# Side chains at a nanobody interface with a DUF7739 protein

The target is a DUF7739 domain-containing protein from Streptomyces: MGWTISHGTPTGAPTTRSYNWIGTVAENLANALTSRDWALLRPVFNRGSGDPFDISPDGARTTAALLRQAAESGLMTPETAKDARLLADAADRAATVGHLWQWS

The starting nanobody, numbered sequentially along its chain, is: QVQLVESGGGLVQVGGSLRLSCVVSGSVSNILWMGWYRQAPGKRREMVADISVTNLTIYAGSVKGRFTISRDNAKKTSYLQMNNVKPEDTGVYYCRLEAGGEYWGQGTQVTVSS

In silico complex, binder last:
């Protein structure tokens, strides 16, 4: 069970990630970010349901910035820092083309 | 001590528009998220839209391109603009905020009729 993450087109190169993979990244983000910054990301990464959702292009840009901040902190494991950068890249692609960043 | 007052609910025809408002009163600061959730009879309450203090917005896939959430931080108010409404949008809409804790309004009924 997991998320399919894309930016709204069939050719947008969707990525599938398990709930466990997302959960591990979320745990590292929570440890790497201030309480306030984590609270701003928590509804994306720790939702408690698998219901599909979309993030606006501006929201995707903001999310990418926080992901990179966490990845650069030195407080994430090397693997989860790389994972956070992959997600940040995907969010930035959605923002750049002006598409919704979709999790389904 | 903290009160969320929803307004703007009611009856709307399929394809029509409706604007919901939620005004927060009482002693609350640092409102990180303001959102709208809905519940149809026999279903779980679901997120419709959420907006952060930094204008990060999240929408349920089911309202894609039809609903817009916004907030006015000075007025402690969130708005949900509902356009091109469909029968499946019928339900009780609840205002929610996160500000060091979770707060909910009492809900406002939205009914979409043909």
């Amino acid at each position: 069970m997991g998320w399919t993450i894309s930016h709204g087109t069939p050719t947008g190169a969707p990525t599938t990630r398990s709930y466990n993979w997302i959960g591990t990244v979320a745990e590292n983000l929570a440890n790497a970010l201030t309480s306030r910054d984590w609270a701003l990301l928590r509804p994306v990464f720790n939702r408690g349901s698998g219901d599909p959702f979309d993030i606006s292009p501006d929201g995707a840009r903001t999310t990418a910035a926080l992901l990179r901040q966490a990845a650069e902190s030195g407080l994430m494991t090397p693997e989860t820092a790389k994972d956070a950068r992959l997600l940040a890249d995907a969010a930035d692609r959605a923002a750049t083309v002006g598409h919704l960043w979709q999790w389904s | 001590q903290v009160q969320l007052v929803e307004s703007g609910g009611g009856l709307v025809q399929v394809g029509g528009s409706l604007r919901l408002s939620c005004v927060v009163s009482g002693s609350v600061s640092n409102i990180l998220w303001m959102g709208w959730y809905r519940q149809a009879p026999g279903k779980r309450r679901e997120m419709v839209a959420d907006i952060s203090v930094t204008n990060l917005t999240i929408y349920a896939g089911s309202v894609k391109g039809r609903f817009t959430i916004s907030r006015d931080n000075a007025k402690k108010t969130s708005y949900l603009q509902m356009n091109n409404v469909k029968p499946e949008d019928t339900g009780v809409y609840y205002c929610r905020l996160e500000a060091g804790g979770e707060y909910w309004g009492q809900g406002t009924q939205v009914t979409v009729s043909s």

All structures and outcomes here come from computation, with nothing measured in an assay.

## CDR1 and CDR2

The first candidate combines Trp33Tyr in CDR1 with Thr57Tyr in CDR2 and is predicted to bind worse than the starting design. Originally, Trp33 hydrogen-bonds to the backbone of target Ala39 and packs against Leu40 and Pro43, while Thr57 hydrogen-bonds to target Ser56. The candidate has no reliable modelled pose, and the two effects cannot be separated. The starting design remains the incumbent, the best so far.

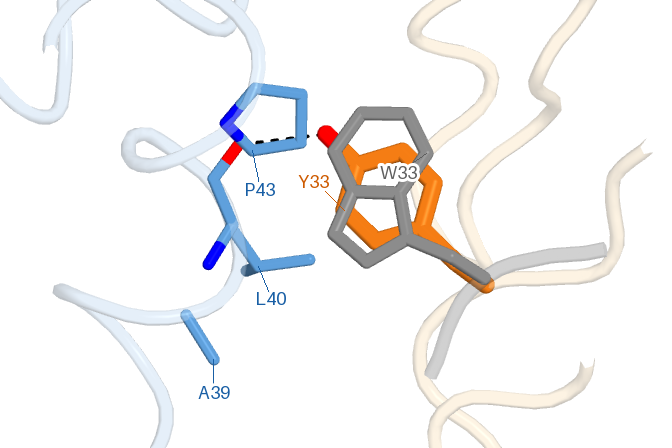
Trp33Tyr with target Ala39, Leu40 and Pro43, showing the old side chain in gray, the new in orange and target residues in blue. Throughout, dashed lines are the polar contacts of just the one model drawn; the discussion ignores those that don't recur across predictions.

Leu32Arg, in CDR1, is expected to reduce affinity sharply. Leucine lies against target Arg36, whereas the arginine variant cannot be placed with confidence. Bringing two positive charges together is a plausible cause.

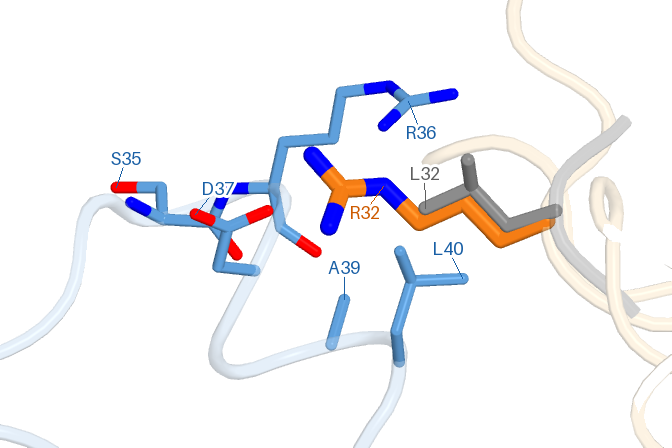
Leu32Arg, laid onto the earlier design's pose, with target Arg36, Ala39 and Leu40.

Pairing Leu32Asp with Ser52Leu in CDR2 is expected to give a much weaker binder. Again no dependable pose emerges. Aspartate could complement target Arg36 but sacrifices leucine's nonpolar surface, and the enlarged residue 52 may not fit where serine just grazes target Leu40. Either could be responsible.

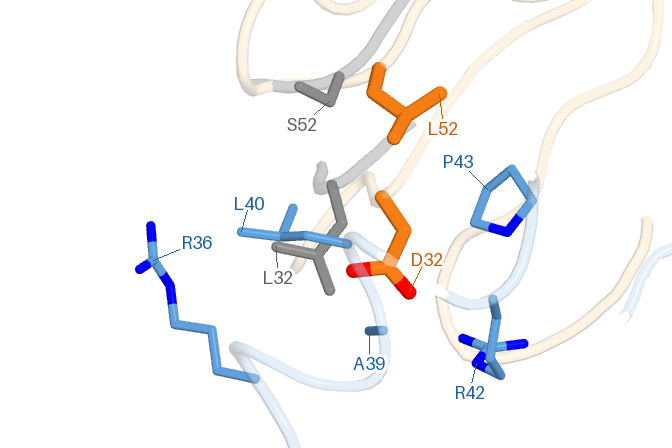
Leu32Asp and Ser52Leu with target Arg36, Ala39, Leu40 and Pro43.

Asn30Asp, in CDR1, is expected to enhance affinity. Asparagine only brushes target Arg36, while the similarly shaped aspartate forms a salt bridge with it. Binder Leu32 also gains contact with target Leu40. The added negative charge probably explains the benefit, and this candidate becomes the incumbent.

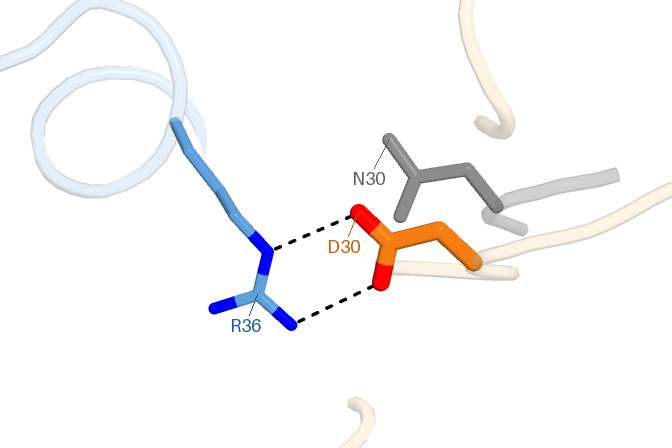
Asn30Asp with target Arg36.

With Ser52Phe and Thr54Ser in CDR2, the nanobody is predicted to bind far worse. The original residues make only marginal contact with target Leu40 and Thr62, respectively, yet the candidate lacks a credible pose. Crowding at position 52 is a possibility, although Thr54Ser may contribute.

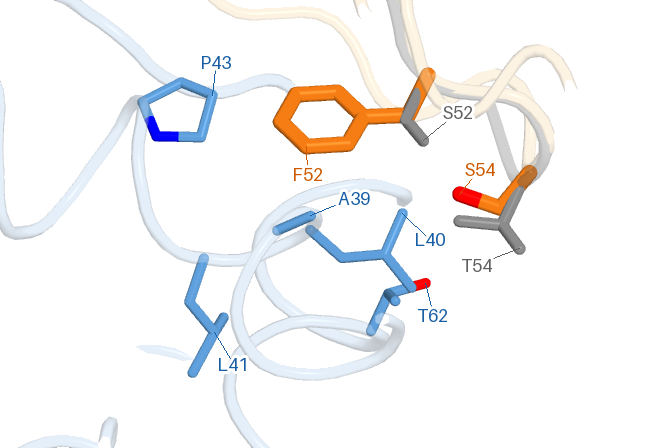
Ser52Phe and Thr54Ser with target Leu40, Pro43 and Thr62.

Trp33Tyr alone is expected to make a weaker binder. Tyrosine still packs against target Leu40 and Pro43, but its hydrogen bond goes to the backbone of Leu40 instead of Ala39. Tryptophan's larger ring and differently placed donor probably fit this helix better.

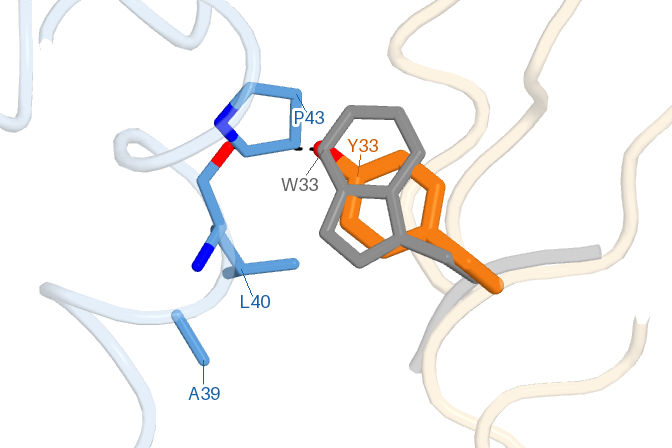
Trp33Tyr with target Ala39, Leu40 and Pro43.

## The target's Ser56 loop and Leu40 helix

The Thr57Gln candidate is predicted to bind better. Both residues make a backbone-to-backbone hydrogen bond with target Ser56. Glutamine's other hydrogen bond to that serine also involves backbone, and it adds packing against it. Its longer, flexible side chain may settle more closely onto the loop. The incumbent now carries Asp30 and Gln57.

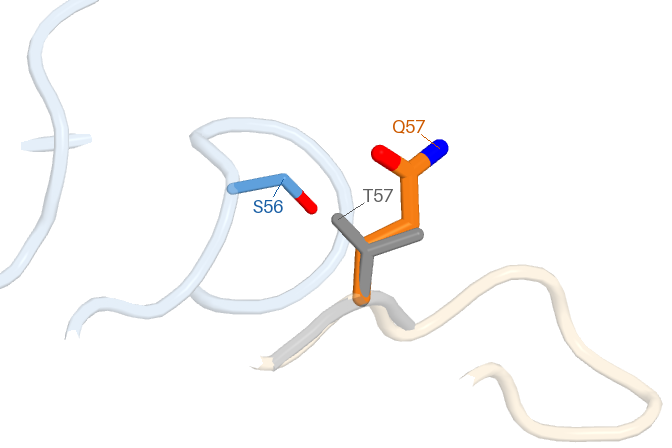
Thr57Gln with target Ser56.

Leu32Val together with Ser52Ile is expected to reduce affinity greatly. Valine contacts target Ala39 in place of leucine's Arg36 and Leu40. Isoleucine presses against target Leu40 and Pro43, while binder Trp33 loses its packing on Leu40. The new bulk may displace a more useful contact, though neither substitution is isolated.

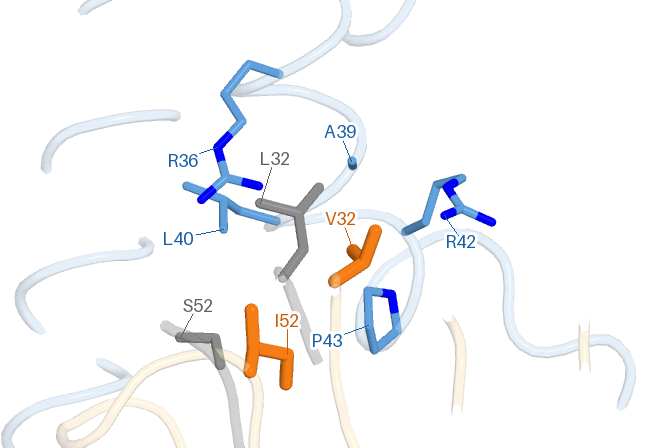
Leu32Val and Ser52Ile with target Arg36, Ala39, Leu40 and Pro43.

## CDR3 and CDR1 along the helix

Two CDR3 substitutions, Glu98Trp and Glu102Asp, are expected to yield a stronger binder. Position 98 exchanges a salt bridge with target Arg42 for packing against Ala39. Position 102 has no persistent target contact either way. A broad ring covering the small alanine could outweigh an exposed ion pair, but the gain belongs to both substitutions jointly, and both enter the incumbent.

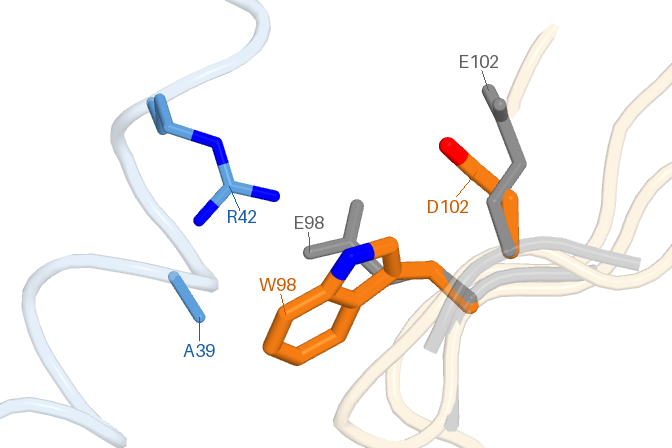
Glu98Trp and Glu102Asp with target Ala39 and Arg42.

Asp30Ala is predicted to bind worse. The salt bridge with target Arg36 disappears, and alanine makes no lasting contact in its place. This agrees with the earlier comparison against asparagine: the charge appears to matter.

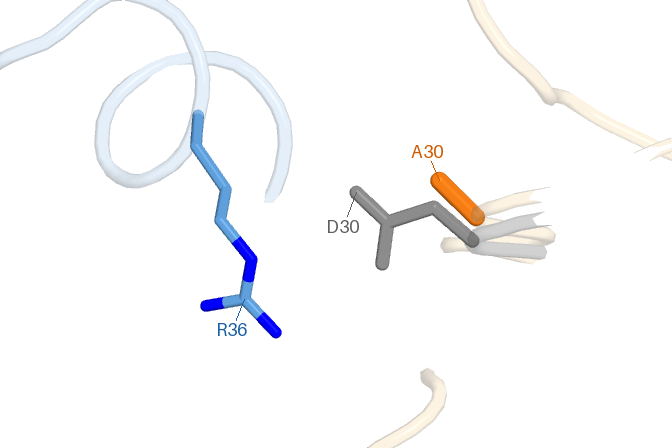
Asp30Ala with target Arg36.

Tried on the present incumbent, Trp33Tyr is expected to reduce affinity. The hydrogen bond again moves from the backbone of target Ala39 to that of Leu40, with packing on Leu40 and Pro43 preserved. The changes at positions 57, 98 and 102 do not alter the preference for tryptophan.

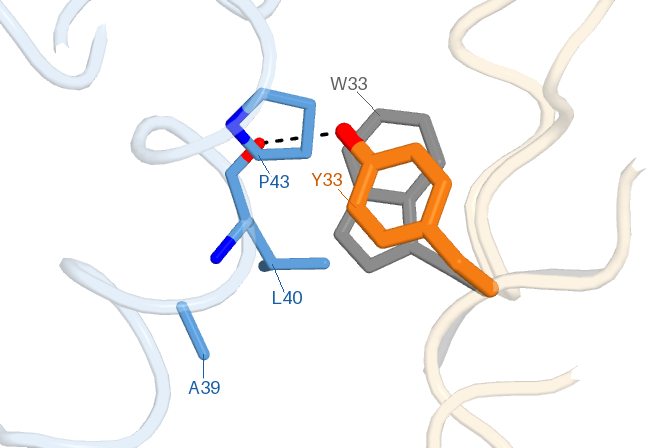
Trp33Tyr with target Ala39, Leu40 and Pro43.

A candidate carrying Asp30Trp and Trp98Gln is expected to be a far weaker binder. Trp30 rests against target Arg36 but cannot form aspartate's salt bridge. Gln98 gives up the packing on target Ala39 and scarcely reaches Arg42. Both losses plausibly contribute.

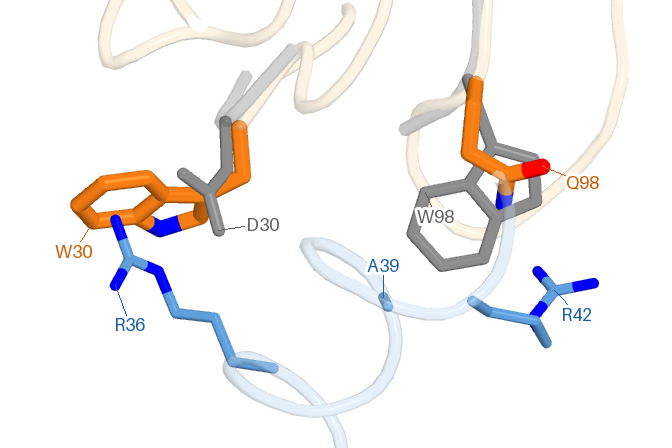
Asp30Trp and Trp98Gln with target Arg36, Ala39 and Arg42.

Combining Leu32Val with Tyr59Arg in CDR2 is predicted to make the nanobody bind worse. Valine keeps contact with target Leu40 but trades Arg36 for Ala39. Arg59 preserves the backbone hydrogen bond to target Asp54 and adds a salt bridge with it, while binder Gln57 stops packing against target Ser56. The new ion pair apparently does not offset the other changes.

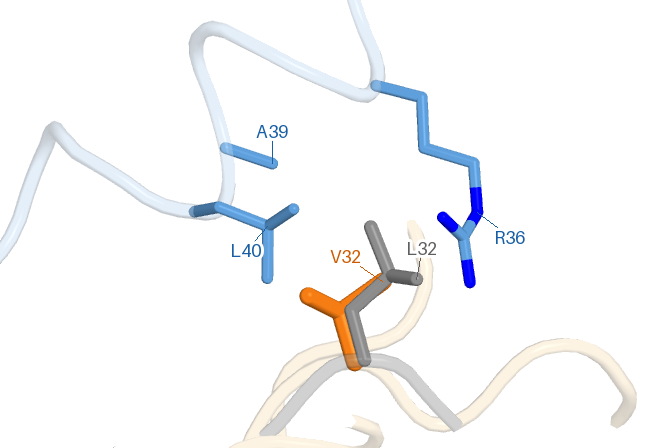
Leu32Val with target Arg36, Ala39 and Leu40.

## The CDR2 loop and its surroundings

Ser52Ala with Thr54Asp is expected to enhance affinity. Ala52, like serine, only grazes target Leu40. Binder Asp54 lightly touches target Leu40 as well as the Thr62 that threonine brushed, and binder Leu32 gains packing against target Ala39. These modest changes do not clearly explain the result, although a small residue 52 fits the idea of limited space. Both substitutions join the incumbent.

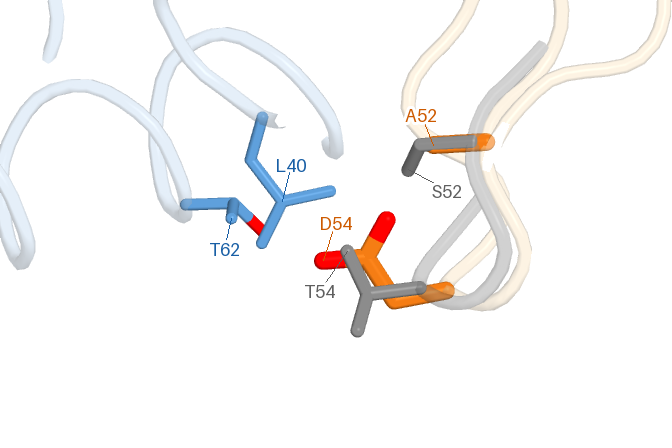
Thr54Asp and Ser52Ala with target Leu40 and Thr62.

For Asn55Gly, the prediction is much worse binding. Asparagine is in slight contact with target Ser56 and Asp58, and glycine retains only the former. Binder Leu32 also loses its packing against target Ala39 and Leu40. Glycine may loosen CDR2 and shift the pose, which would make Asn55 more important than its direct contacts suggest.

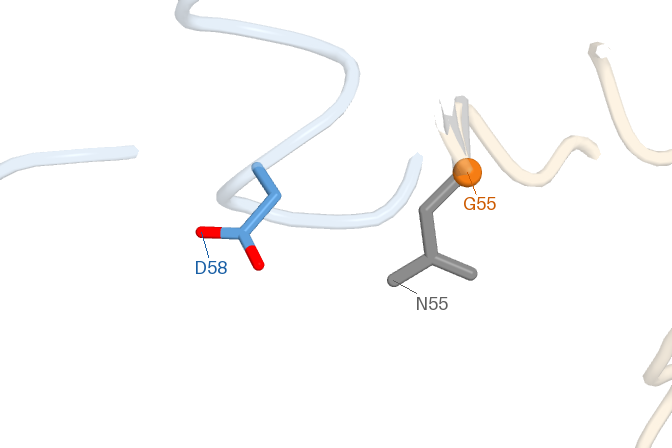
Asn55Gly with target Asp58.

Leu56Val is expected to be a weaker binder. Both side chains pack against target Gly59 and Thr62, but binder Leu32 and Trp98 lose their packing on target Ala39, and binder Gln57 loses its packing on Ser56. The shorter, beta-branched valine may change how the whole nanobody sits.

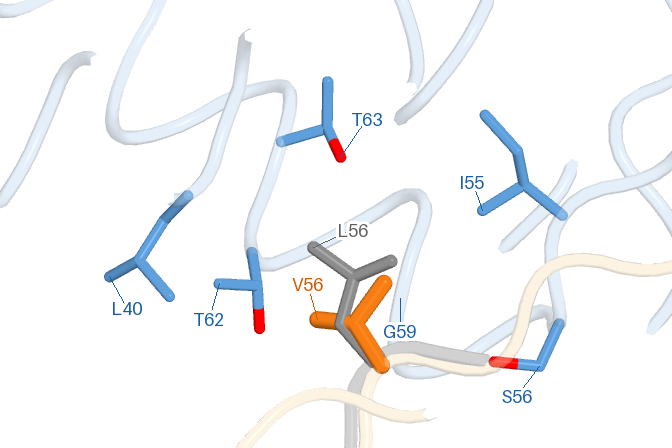
Leu56Val with target Gly59 and Thr62.

In this background, Trp33Tyr is expected to reduce affinity. Its hydrogen bond shifts from the backbone of target Ala39 to Leu40 as before, and binder Ile58 now also loses contact with target Pro43. Tryptophan may help seat neighbouring side chains as well as its own.

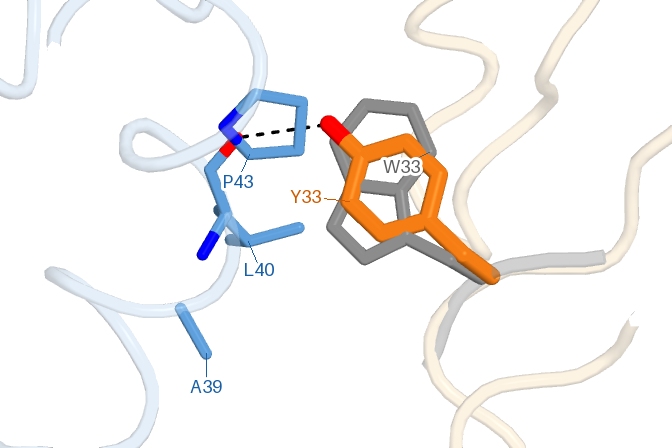
Trp33Tyr with target Ala39, Leu40 and Pro43.

The Gln57Trp candidate is predicted to bind worse. Tryptophan keeps glutamine's hydrogen bonds and packing with target Ser56 and extends to Pro57 and Leu100. These contacts do not explain the decline. A bulky ring may be awkward here, which would also fit the earlier candidate containing Tyr57.

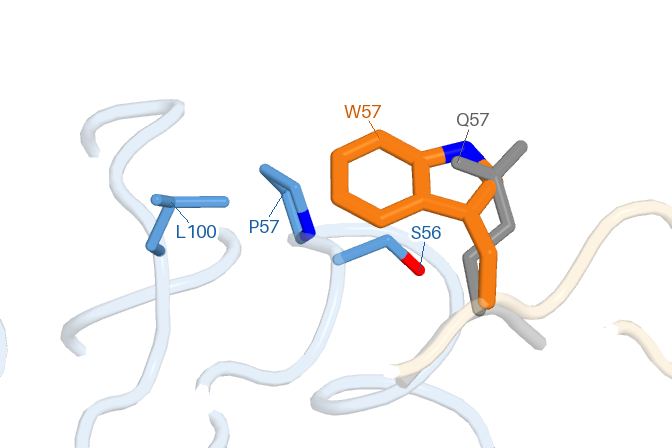
Gln57Trp with target Ser56, Pro57 and Leu100.

## The interface as a whole

The best design carries Asn30Asp, Ser52Ala, Thr54Asp, Thr57Gln, Glu98Trp and Glu102Asp. It has a confidently modelled interface and is predicted to bind far better than the starting nanobody.

Its sequence is: QVQLVESGGGLVQVGGSLRLSCVVSGSVSDILWMGWYRQAPGKRREMVADIAVDNLQIYAGSVKGRFTISRDNAKKTSYLQMNNVKPEDTGVYYCRLWAGGDYWGQGTQVTVSS

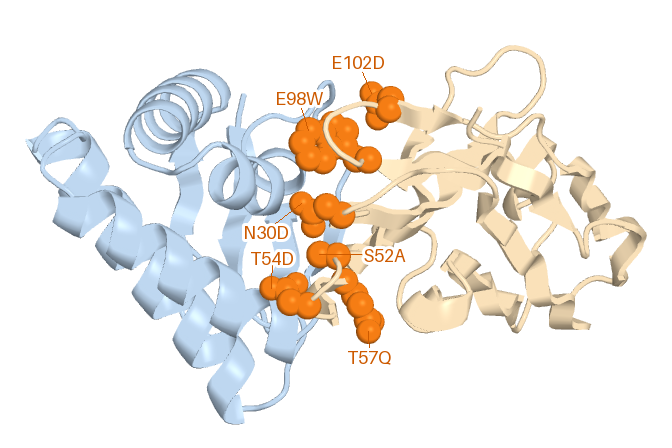
The final complex, with the target in pale blue, the binder in pale orange and side chains that differ from the start as orange spheres.

Along the target helix from Arg36 to Pro43, the predictions favor nonpolar packing flanked by a complementary charge. Binder Asp30 pairs with target Arg36, Leu32 covers Arg36, Ala39 and Leu40, and Trp33 combines packing with a hydrogen bond to the Ala39 backbone. Binder Trp98 lies against target Ala39 and Arg42, though it is only tested alongside other substitutions.

Along the target stretch from Pro52 to Ser56, the modelled interface relies on backbone hydrogen bonds from binder Gln57, Tyr59 and Gly61, with binder Ile58 packed against target Pro43 and Phe53. The predictions favor glutamine at binder position 57, leucine at 56 and asparagine at 55. They also lean toward a small residue at 52, accompanied here by aspartate at 54.

In the framework, binder Lys64 contacts target Leu100 and binder Arg44 forms a salt bridge with target Asp51. Like charges remain close between binder Glu46 and target Asp51, and between binder Arg96 and target Arg42, but no candidate tests these positions.

The predictions argue against removing the charge at binder position 30 and against arginine at 32, tyrosine at 33, glycine at 55, valine at 56 and tryptophan at 57. On the less direct evidence of paired substitutions, they also disfavor valine or aspartate at 32 and bulky residues at 52.